How does a protein grip a surface where charged and oily groups sit side by side? Our target, a DM13 domain-containing protein from Rhabditida, poses that problem, with a site that mixes carboxylates, hydrophobic side chains and exposed loop backbone. Covering a charge costs it the water around it, so a binder has to offer something in return.

Here is the target: MGIQKYLTAIPLNSTLAPQPFCCITNPGSPWRGVIGKHYEAATEPIEVLDAKTILLPGFRFKGTQPPDGWIYTGKGAINQNTGKKAMVLGRDEPGHHCALHEDYDGSKDLVARLADDQTIYDIDFISIFCYQYDVNFGHISFQLDPENNPVPAFIPPVSSRPLPKIQPGPHC

And here is our starting binder, a nanobody of 114 residues: QVQLVESGGGLVQAEGSLRLSCLVSGDLLSTNHFGWYRQAPGKQREFVARINPRGTIFYADSVRGRFTISKDNSKKTLYLQMGSLQPEDTAVYYCRLIGIDGYWGQGTQVTVSS

A model of the two together, with the target as the first chain:
Amino acid sequence: MGIQKYLTAIPLNSTLAPQPFCCITNPGSPWRGVIGKHYEAATEPIEVLDAKTILLPGFRFKGTQPPDGWIYTGKGAINQNTGKKAMVLGRDEPGHHCALHEDYDGSKDLVARLADDQTIYDIDFISIFCYQYDVNFGHISFQLDPENNPVPAFIPPVSSRPLPKIQPGPHC
Amino acid sequence: QVQLVESGGGLVQAEGSLRLSCLVSGDLLSTNHFGWYRQAPGKQREFVARINPRGTIFYADSVRGRFTISKDNSKKTLYLQMGSLQPEDTAVYYCRLIGIDGYWGQGTQVTVSS
């Protein structure tokens, strides 16, 4: 079951609907997303799937080496006080939200859901972040607003069943 | 069940062209993100091109201007048109369904002789 069924809110009729904002790219390398300095943190260009959901394609991170790592989203300076830990769909659940303690070699994609009090318009960074030690392993910065950067509306799953898990649930 | 079957690889002279195809099971091609990746001997698998359901396309810098990704939903086929091929393009090329339960094809070998 793909995620596509839950992501399309606006009809694709080009004469009747605005084209949603797609993508967050690195300004210096628009063909890349996160270009991190630590633990091989990196992504391909990040896609906005809806107001609370982002695709992190080709995700790389040596999660077994640092004390913790999180998909971390917020506004302003990147530190323990400015963001929230996003949930990775198919991996994390309410009540079972764990740091990225596994290695990612770019062969998998992550789909992250922003915290309940965030939308893509409430944040200006996406970071792979060590919360325990307040260290940014790599990030991408952006500014979106609803007038100039419309995105697909948030679409809850139409099915009551949880998304398929990518791997066995992490211990934490 | 997801099935991705690549074809169209082979041996080609430098500056030549090839077109790769990936046959996609079911109705997955029209509603999902798909891409092409490649792995040269002794290297990590790398991104080549991606197309999303709305038709937005991304290319790696190394192939921009030379390669074209496209799809034909009625034929359930994803394509990679490769032009101006160089020896450094030699790799196994993979079709990929991108997402939570992403899948990789088995790959097709492309060899570019100088």

Every structure and binding outcome here comes from computation, and none has been measured. Numbering runs sequentially along each chain, without an antibody scheme.

At the outset, the binder's H33 in CDR1 and R50 in CDR2 meet the target's E47, while its framework touches the target's E44, R60 and W31. CDR3 lies along the target loop from G106 to D109. Each step makes a swap in the best design so far, which we call the incumbent.

We begin with R96S, and this variant is predicted to engage the target far less strongly than the starting design. The binder's R96, in CDR3, forms a salt bridge with the target's D109, hydrogen-bonds to the backbone of G106 and S107, and rests against S107 and K108. Serine has neither the reach nor the charge for that job. The variant yields no reliable pose, so we can only infer that losing this anchor is the cause.

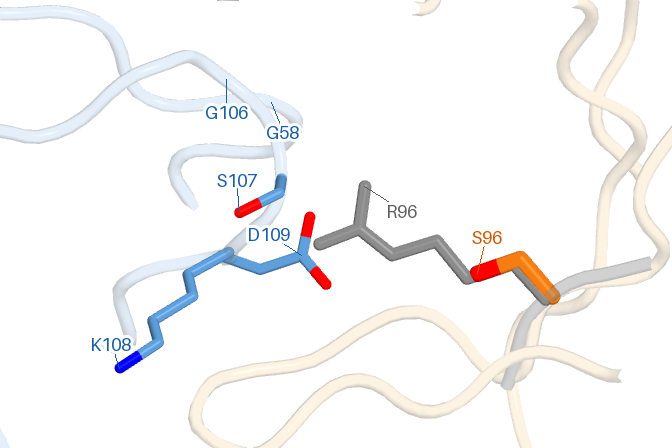
R96S overlaid on the earlier pose near target S107 and D109, with the old side chain gray, the new one orange and target residues blue. Here and below, any dashes link polar atoms that lie close in one sampled model; the text goes by what most predictions agree on, which may be fewer bonds.

Given F58L, the model expects improved binding. In CDR2, phenylalanine lies against the target's C22, C23 and P45, and the smaller leucine keeps C22 and P45. Nearby, the binder's N52 gains a hydrogen bond to the target's E47, while R50 loses its salt bridge there. Perhaps leucine covers enough of this patch while letting its neighbors settle differently. F58L becomes the incumbent.

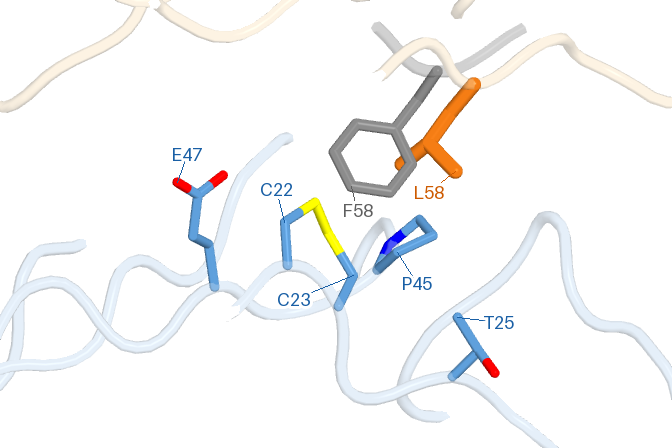
F58L beside target C22, C23 and P45.

Judged against that incumbent, I100P improves predicted binding again. This CDR3 isoleucine touches the target's I3, L89 and V111; proline keeps V111 and meets Y6 and I166 instead. The pose shifts, with the binder's D101 pairing with the target's K5, and its H33 trading the target's L55 for I3. Proline may help by stiffening the loop while staying nonpolar, though we cannot separate that from the shift. We carry it forward.

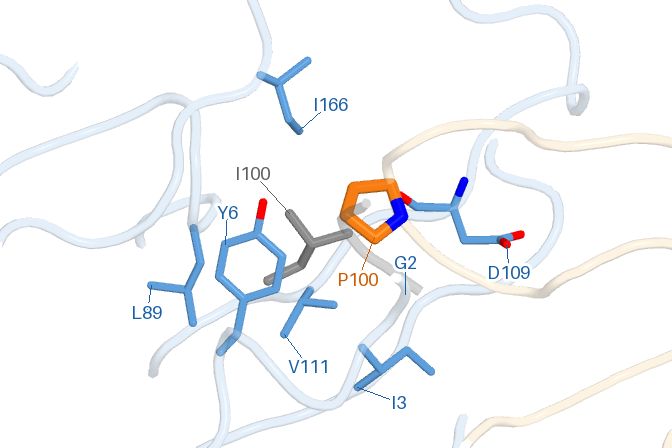
I100P among target I3, Y6, L89, V111 and I166.

The G102R variant is predicted to engage the target much less strongly than the incumbent. This CDR3 glycine only grazes the target's S107 and K108, and with arginine the model cannot place the binder with confidence. A bulky cation beside a lysine may be unwelcome, or the loop may need glycine's flexibility.

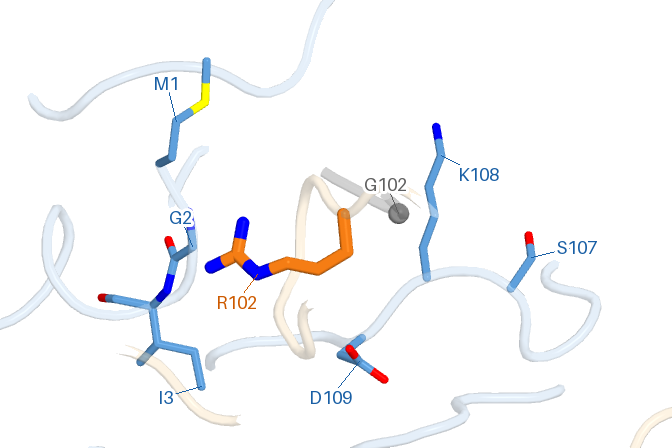
G102R overlaid on the earlier pose near target S107, K108 and D109.

With H33R, the model expects binding to improve. Histidine hydrogen-bonds to the target's E47 and touches I3; arginine gives up I3 but forms a salt bridge with E47, plausibly a better match for a carboxylate. The binder's R50 returns to E47, leaving E44 and the P45 backbone. Its F47 and A60 settle against the target's W31, while its I98 eases away from D109. The incumbent now carries F58L+I100P+H33R.

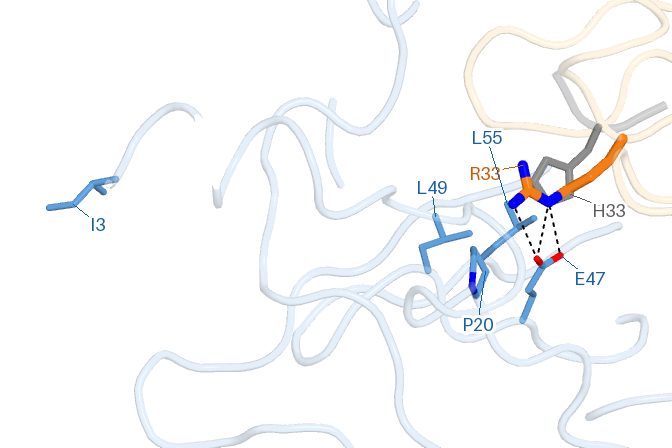
H33R beside target I3, E47 and L55.

Against this design, R33I weakens predicted binding. Isoleucine cannot form the salt bridge and merely brushes the target's E47 and L55. The binder's T31 picks up the target's Q4 and its R50 regains E44, but A60 leaves the target's W31 and W104 loses its hydrogen bond to the S107 backbone. The new contacts apparently fail to repay those losses, so arginine stays.

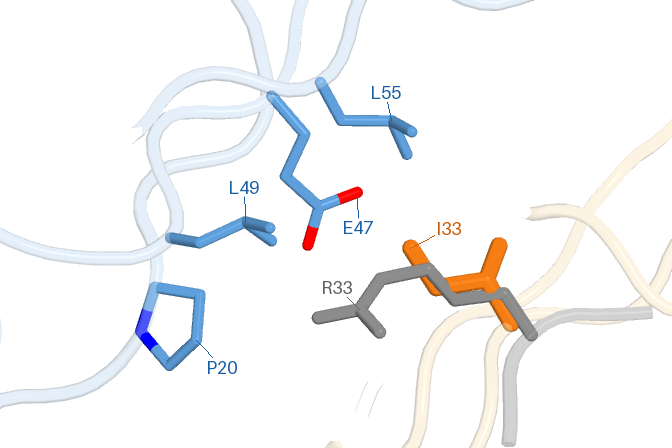
R33I near target E47, L49 and L55.

The I98M variant is also predicted to bind less strongly than the incumbent. In CDR3, isoleucine sits lightly against the target's L55, P57 and D109. Methionine is just as lightly engaged, with E44 in place of L55, and the binder's D101 gains contact with the target's P164. These small changes explain little, though isoleucine's branched shape may fit better.

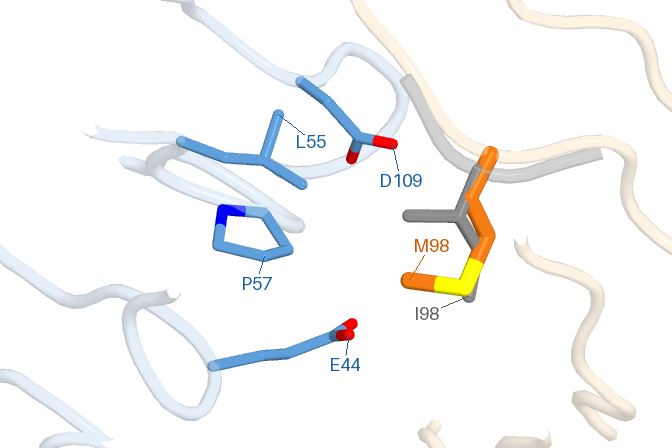
I98M among target E44, L55, P57 and D109.

Given R50S, the model expects greatly diminished binding. The CDR2 arginine pairs with the target's E47, whereas serine makes no lasting contact. The binder's R33 also loses its packing against E47, and W104 its packing against the target's S107. The long cation seems to support more of the interface than its own contact.

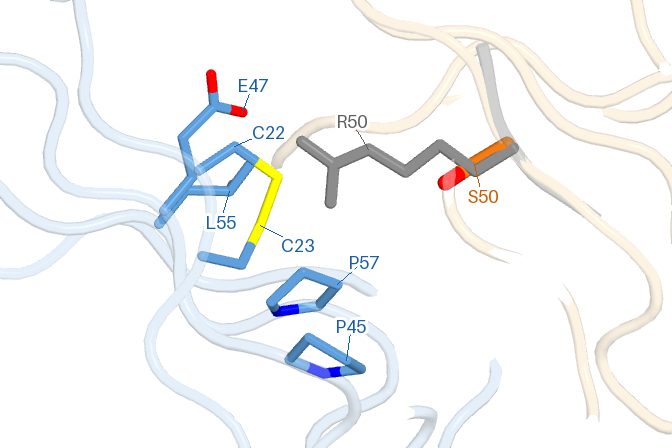
R50S near target P45, E47 and L55.

Judged against the incumbent, R54K makes essentially no difference to predicted binding. Arginine here in CDR2 hydrogen-bonds to the target's Q19 and rests against it, while lysine only skims it. That hydrogen bond appears to be worth little, and we keep the incumbent.

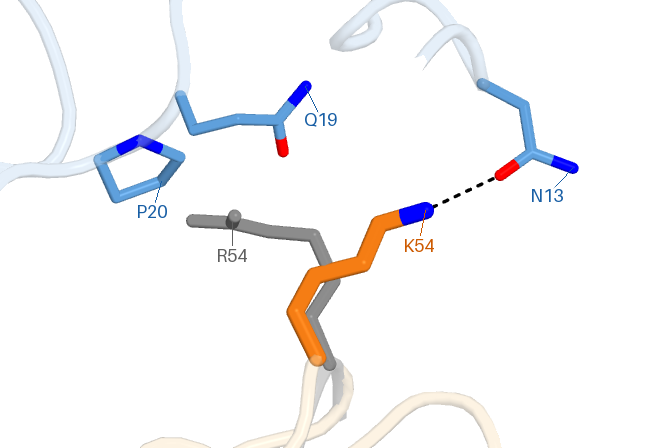
R54K beside target Q19 and P20.

The R33Q variant is predicted to engage the target far less strongly. Glutamine still hydrogen-bonds to the target's E47, but it is neutral, and the binder's R50 also abandons E47 for E44 and P45. E47 thus loses its salt bridges, and a hydrogen bond seems a poor substitute. Charge may explain why arginine leads at this position, but it does not tell us why glutamine falls further than isoleucine.

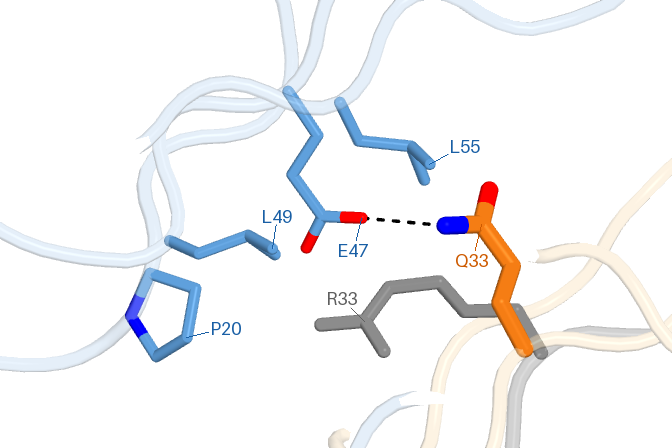
R33Q near target E47, L49 and L55.

With R50H, the model expects a steep loss of binding. Histidine, shorter than arginine and mostly neutral, loses the salt bridge to the target's E47 and finds no stable partner. The binder's L58 gains the target's C23, but its F47 and W104 lose their packing against E44 and S107, respectively. As with serine, the likely shortfall is reach and charge.

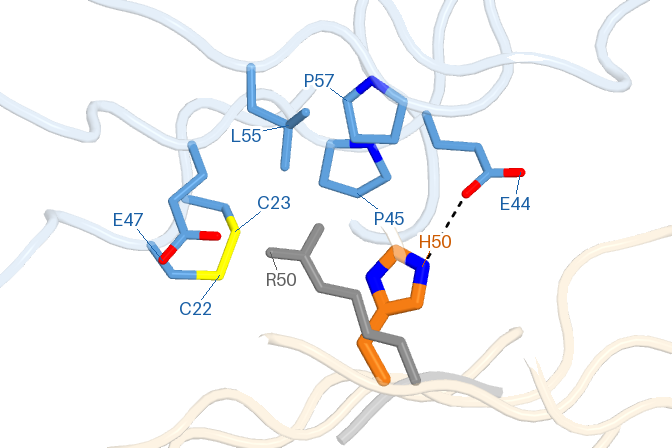
R50H near target E44, P45 and E47.

Set against the incumbent, R96Y sharply reduces predicted binding. Arginine here still holds the target's D109 and the S107 backbone, and the tyrosine variant produces no trustworthy pose. Since a large residue fares poorly just as a small one does, bulk alone seems insufficient; the position probably needs arginine's charge and hydrogen-bond donors.

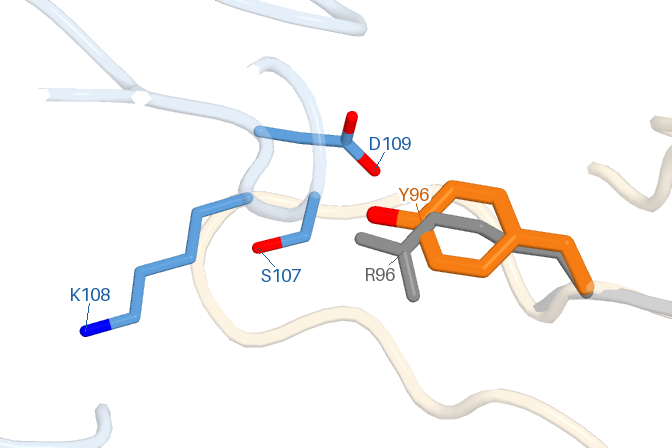
R96Y overlaid on the earlier pose near target S107, K108 and D109.

The I98K variant is predicted to bind far less strongly than the incumbent. Isoleucine lies near the target's D109, which might seem to invite a lysine, but also near the nonpolar L55 and P57. With no dependable pose to inspect, we can only suspect that a charge is costly to bury here.

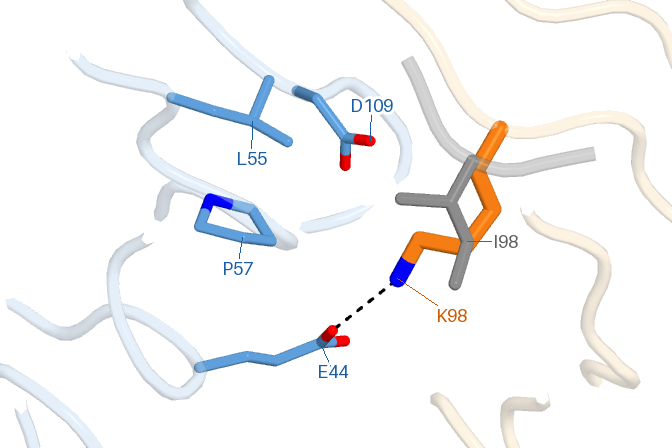
I98K near target E44, L55, P57 and D109.

Given I98N, the model again expects much poorer binding. Asparagine loses the light contact with the target's L55 and P57 and just reaches E44 and D109, while the binder's R50 switches from E47 to E44. Both polar replacements fare worse than methionine, which suggests that this position wants a hydrophobic side chain despite its sparse contacts.

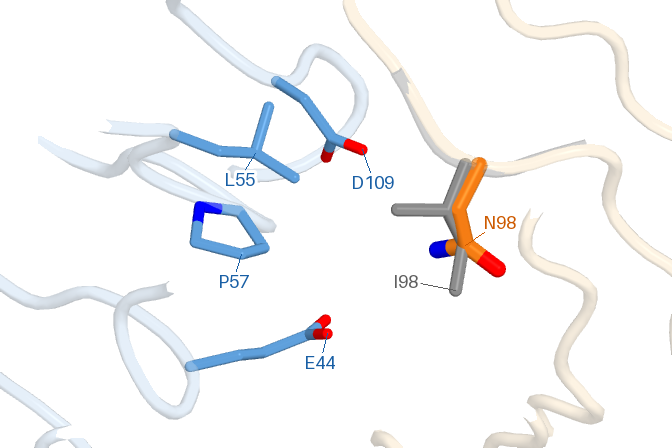
I98N among target E44, L55, P57 and D109.

Compared with the incumbent, D101L leaves predicted binding about the same. This CDR3 aspartate, by now paired with the target's R161, gives way to a leucine resting on P164. Either the salt bridge contributes little or the nonpolar contact makes up for it. Aspartate stays.

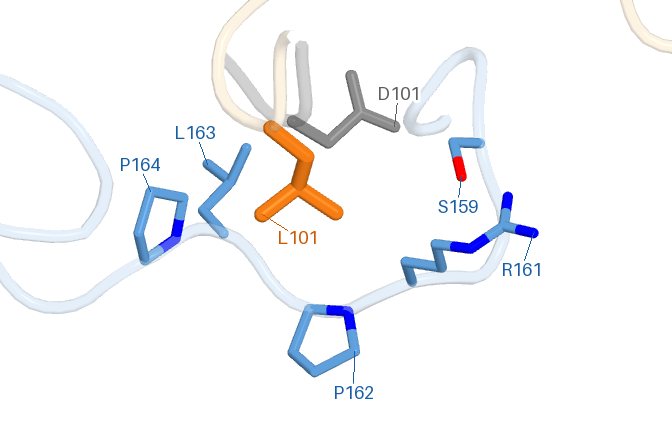
D101L near target R161, L163 and P164.

The G99I variant is predicted to engage the target much less strongly. Glycine at this CDR3 position hydrogen-bonds through its backbone to the target's D109, and isoleucine does too. The contacts therefore leave the loss unexplained, although a bulky, branched side chain could crowd or strain the loop.

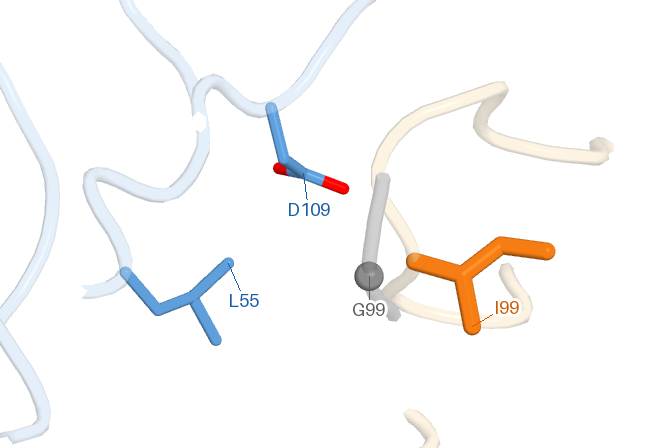
G99I beside target L55 and D109.

With G99A, the model expects binding to be roughly unaltered. The backbone hydrogen bond to the target's D109 survives, alanine touches the target's G2, and the binder's I98 closes in on D109. There seems to be room for a methyl group, though not for isoleucine. With no clear gain, glycine remains.

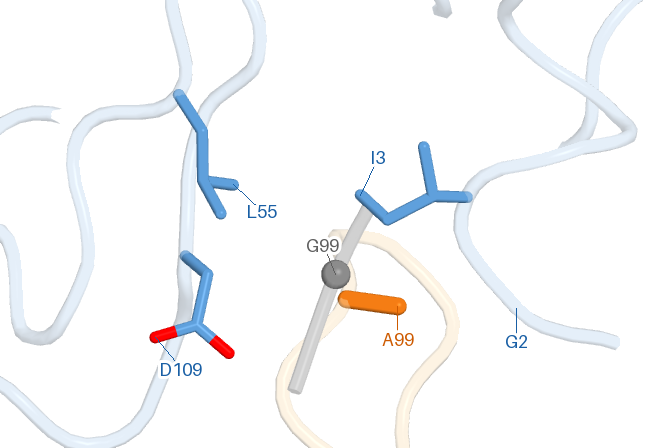
G99A near target G2, I3 and D109.

Judged against the incumbent, R54Y brings no real change in predicted binding. Tyrosine trades the hydrogen bond to the target's Q19 for packing across A9, Q19 and P20. The binder's N32 and P100 gain the target's Q4 and L7, respectively, while R50 loses its salt bridge to E47 and A60 leaves W31. The gains and losses may cancel, and the incumbent stands.

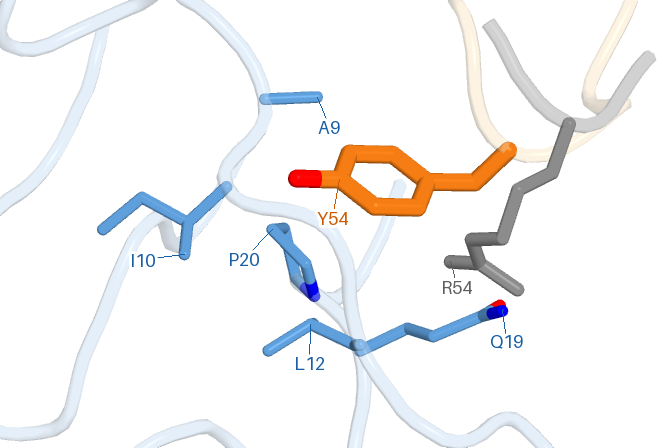
R54Y beside target A9, Q19 and P20.

The best design overall is therefore H33R+F58L+I100P, with a confidently modelled interface and predicted binding far better than at the start.

Its sequence is: QVQLVESGGGLVQAEGSLRLSCLVSGDLLSTNRFGWYRQAPGKQREFVARINPRGTILYADSVRGRFTISKDNSKKTLYLQMGSLQPEDTAVYYCRLIGPDGYWGQGTQVTVSS

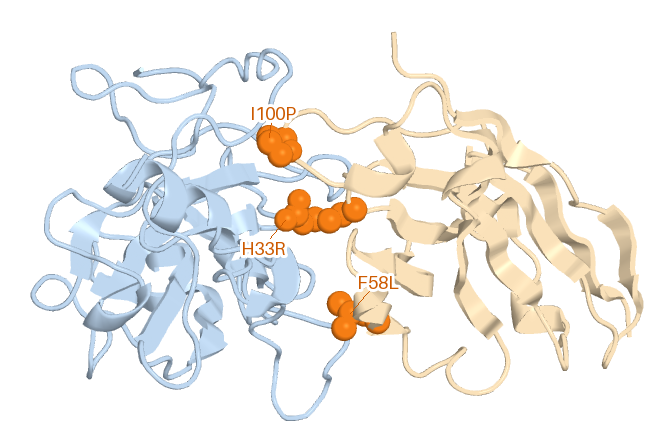
The final complex, with the target pale blue, the binder pale orange and the side chains changed from the start as orange spheres.

So what does this target want? The predictions favor long, positively charged side chains facing its carboxylates: binder R33 and R50 near the target's E47, and R96 against D109 and the S107 backbone. Every replacement tried for these arginines lowers predicted binding, although R50 can lose its bridge to E47 without an overall penalty.

Around them, the predictions favor compact nonpolar residues: leucine at binder position 58 over the target's P45, proline at 100 against V111 and L163, and isoleucine at 98. Positions 54 and 101 tolerate the alternatives tried. The binder's framework completes the modelled interface, with Y37 and F47 on the target's E44, Q44 and R45 on R60, F47, A60 and D61 on W31, and W104 on S107, though none of these is tested by a swap.

The predictions argue against polar or charged residues at binder position 98, bulk at 99, where glycine or alanine serves, and arginine in place of the glycine at 102.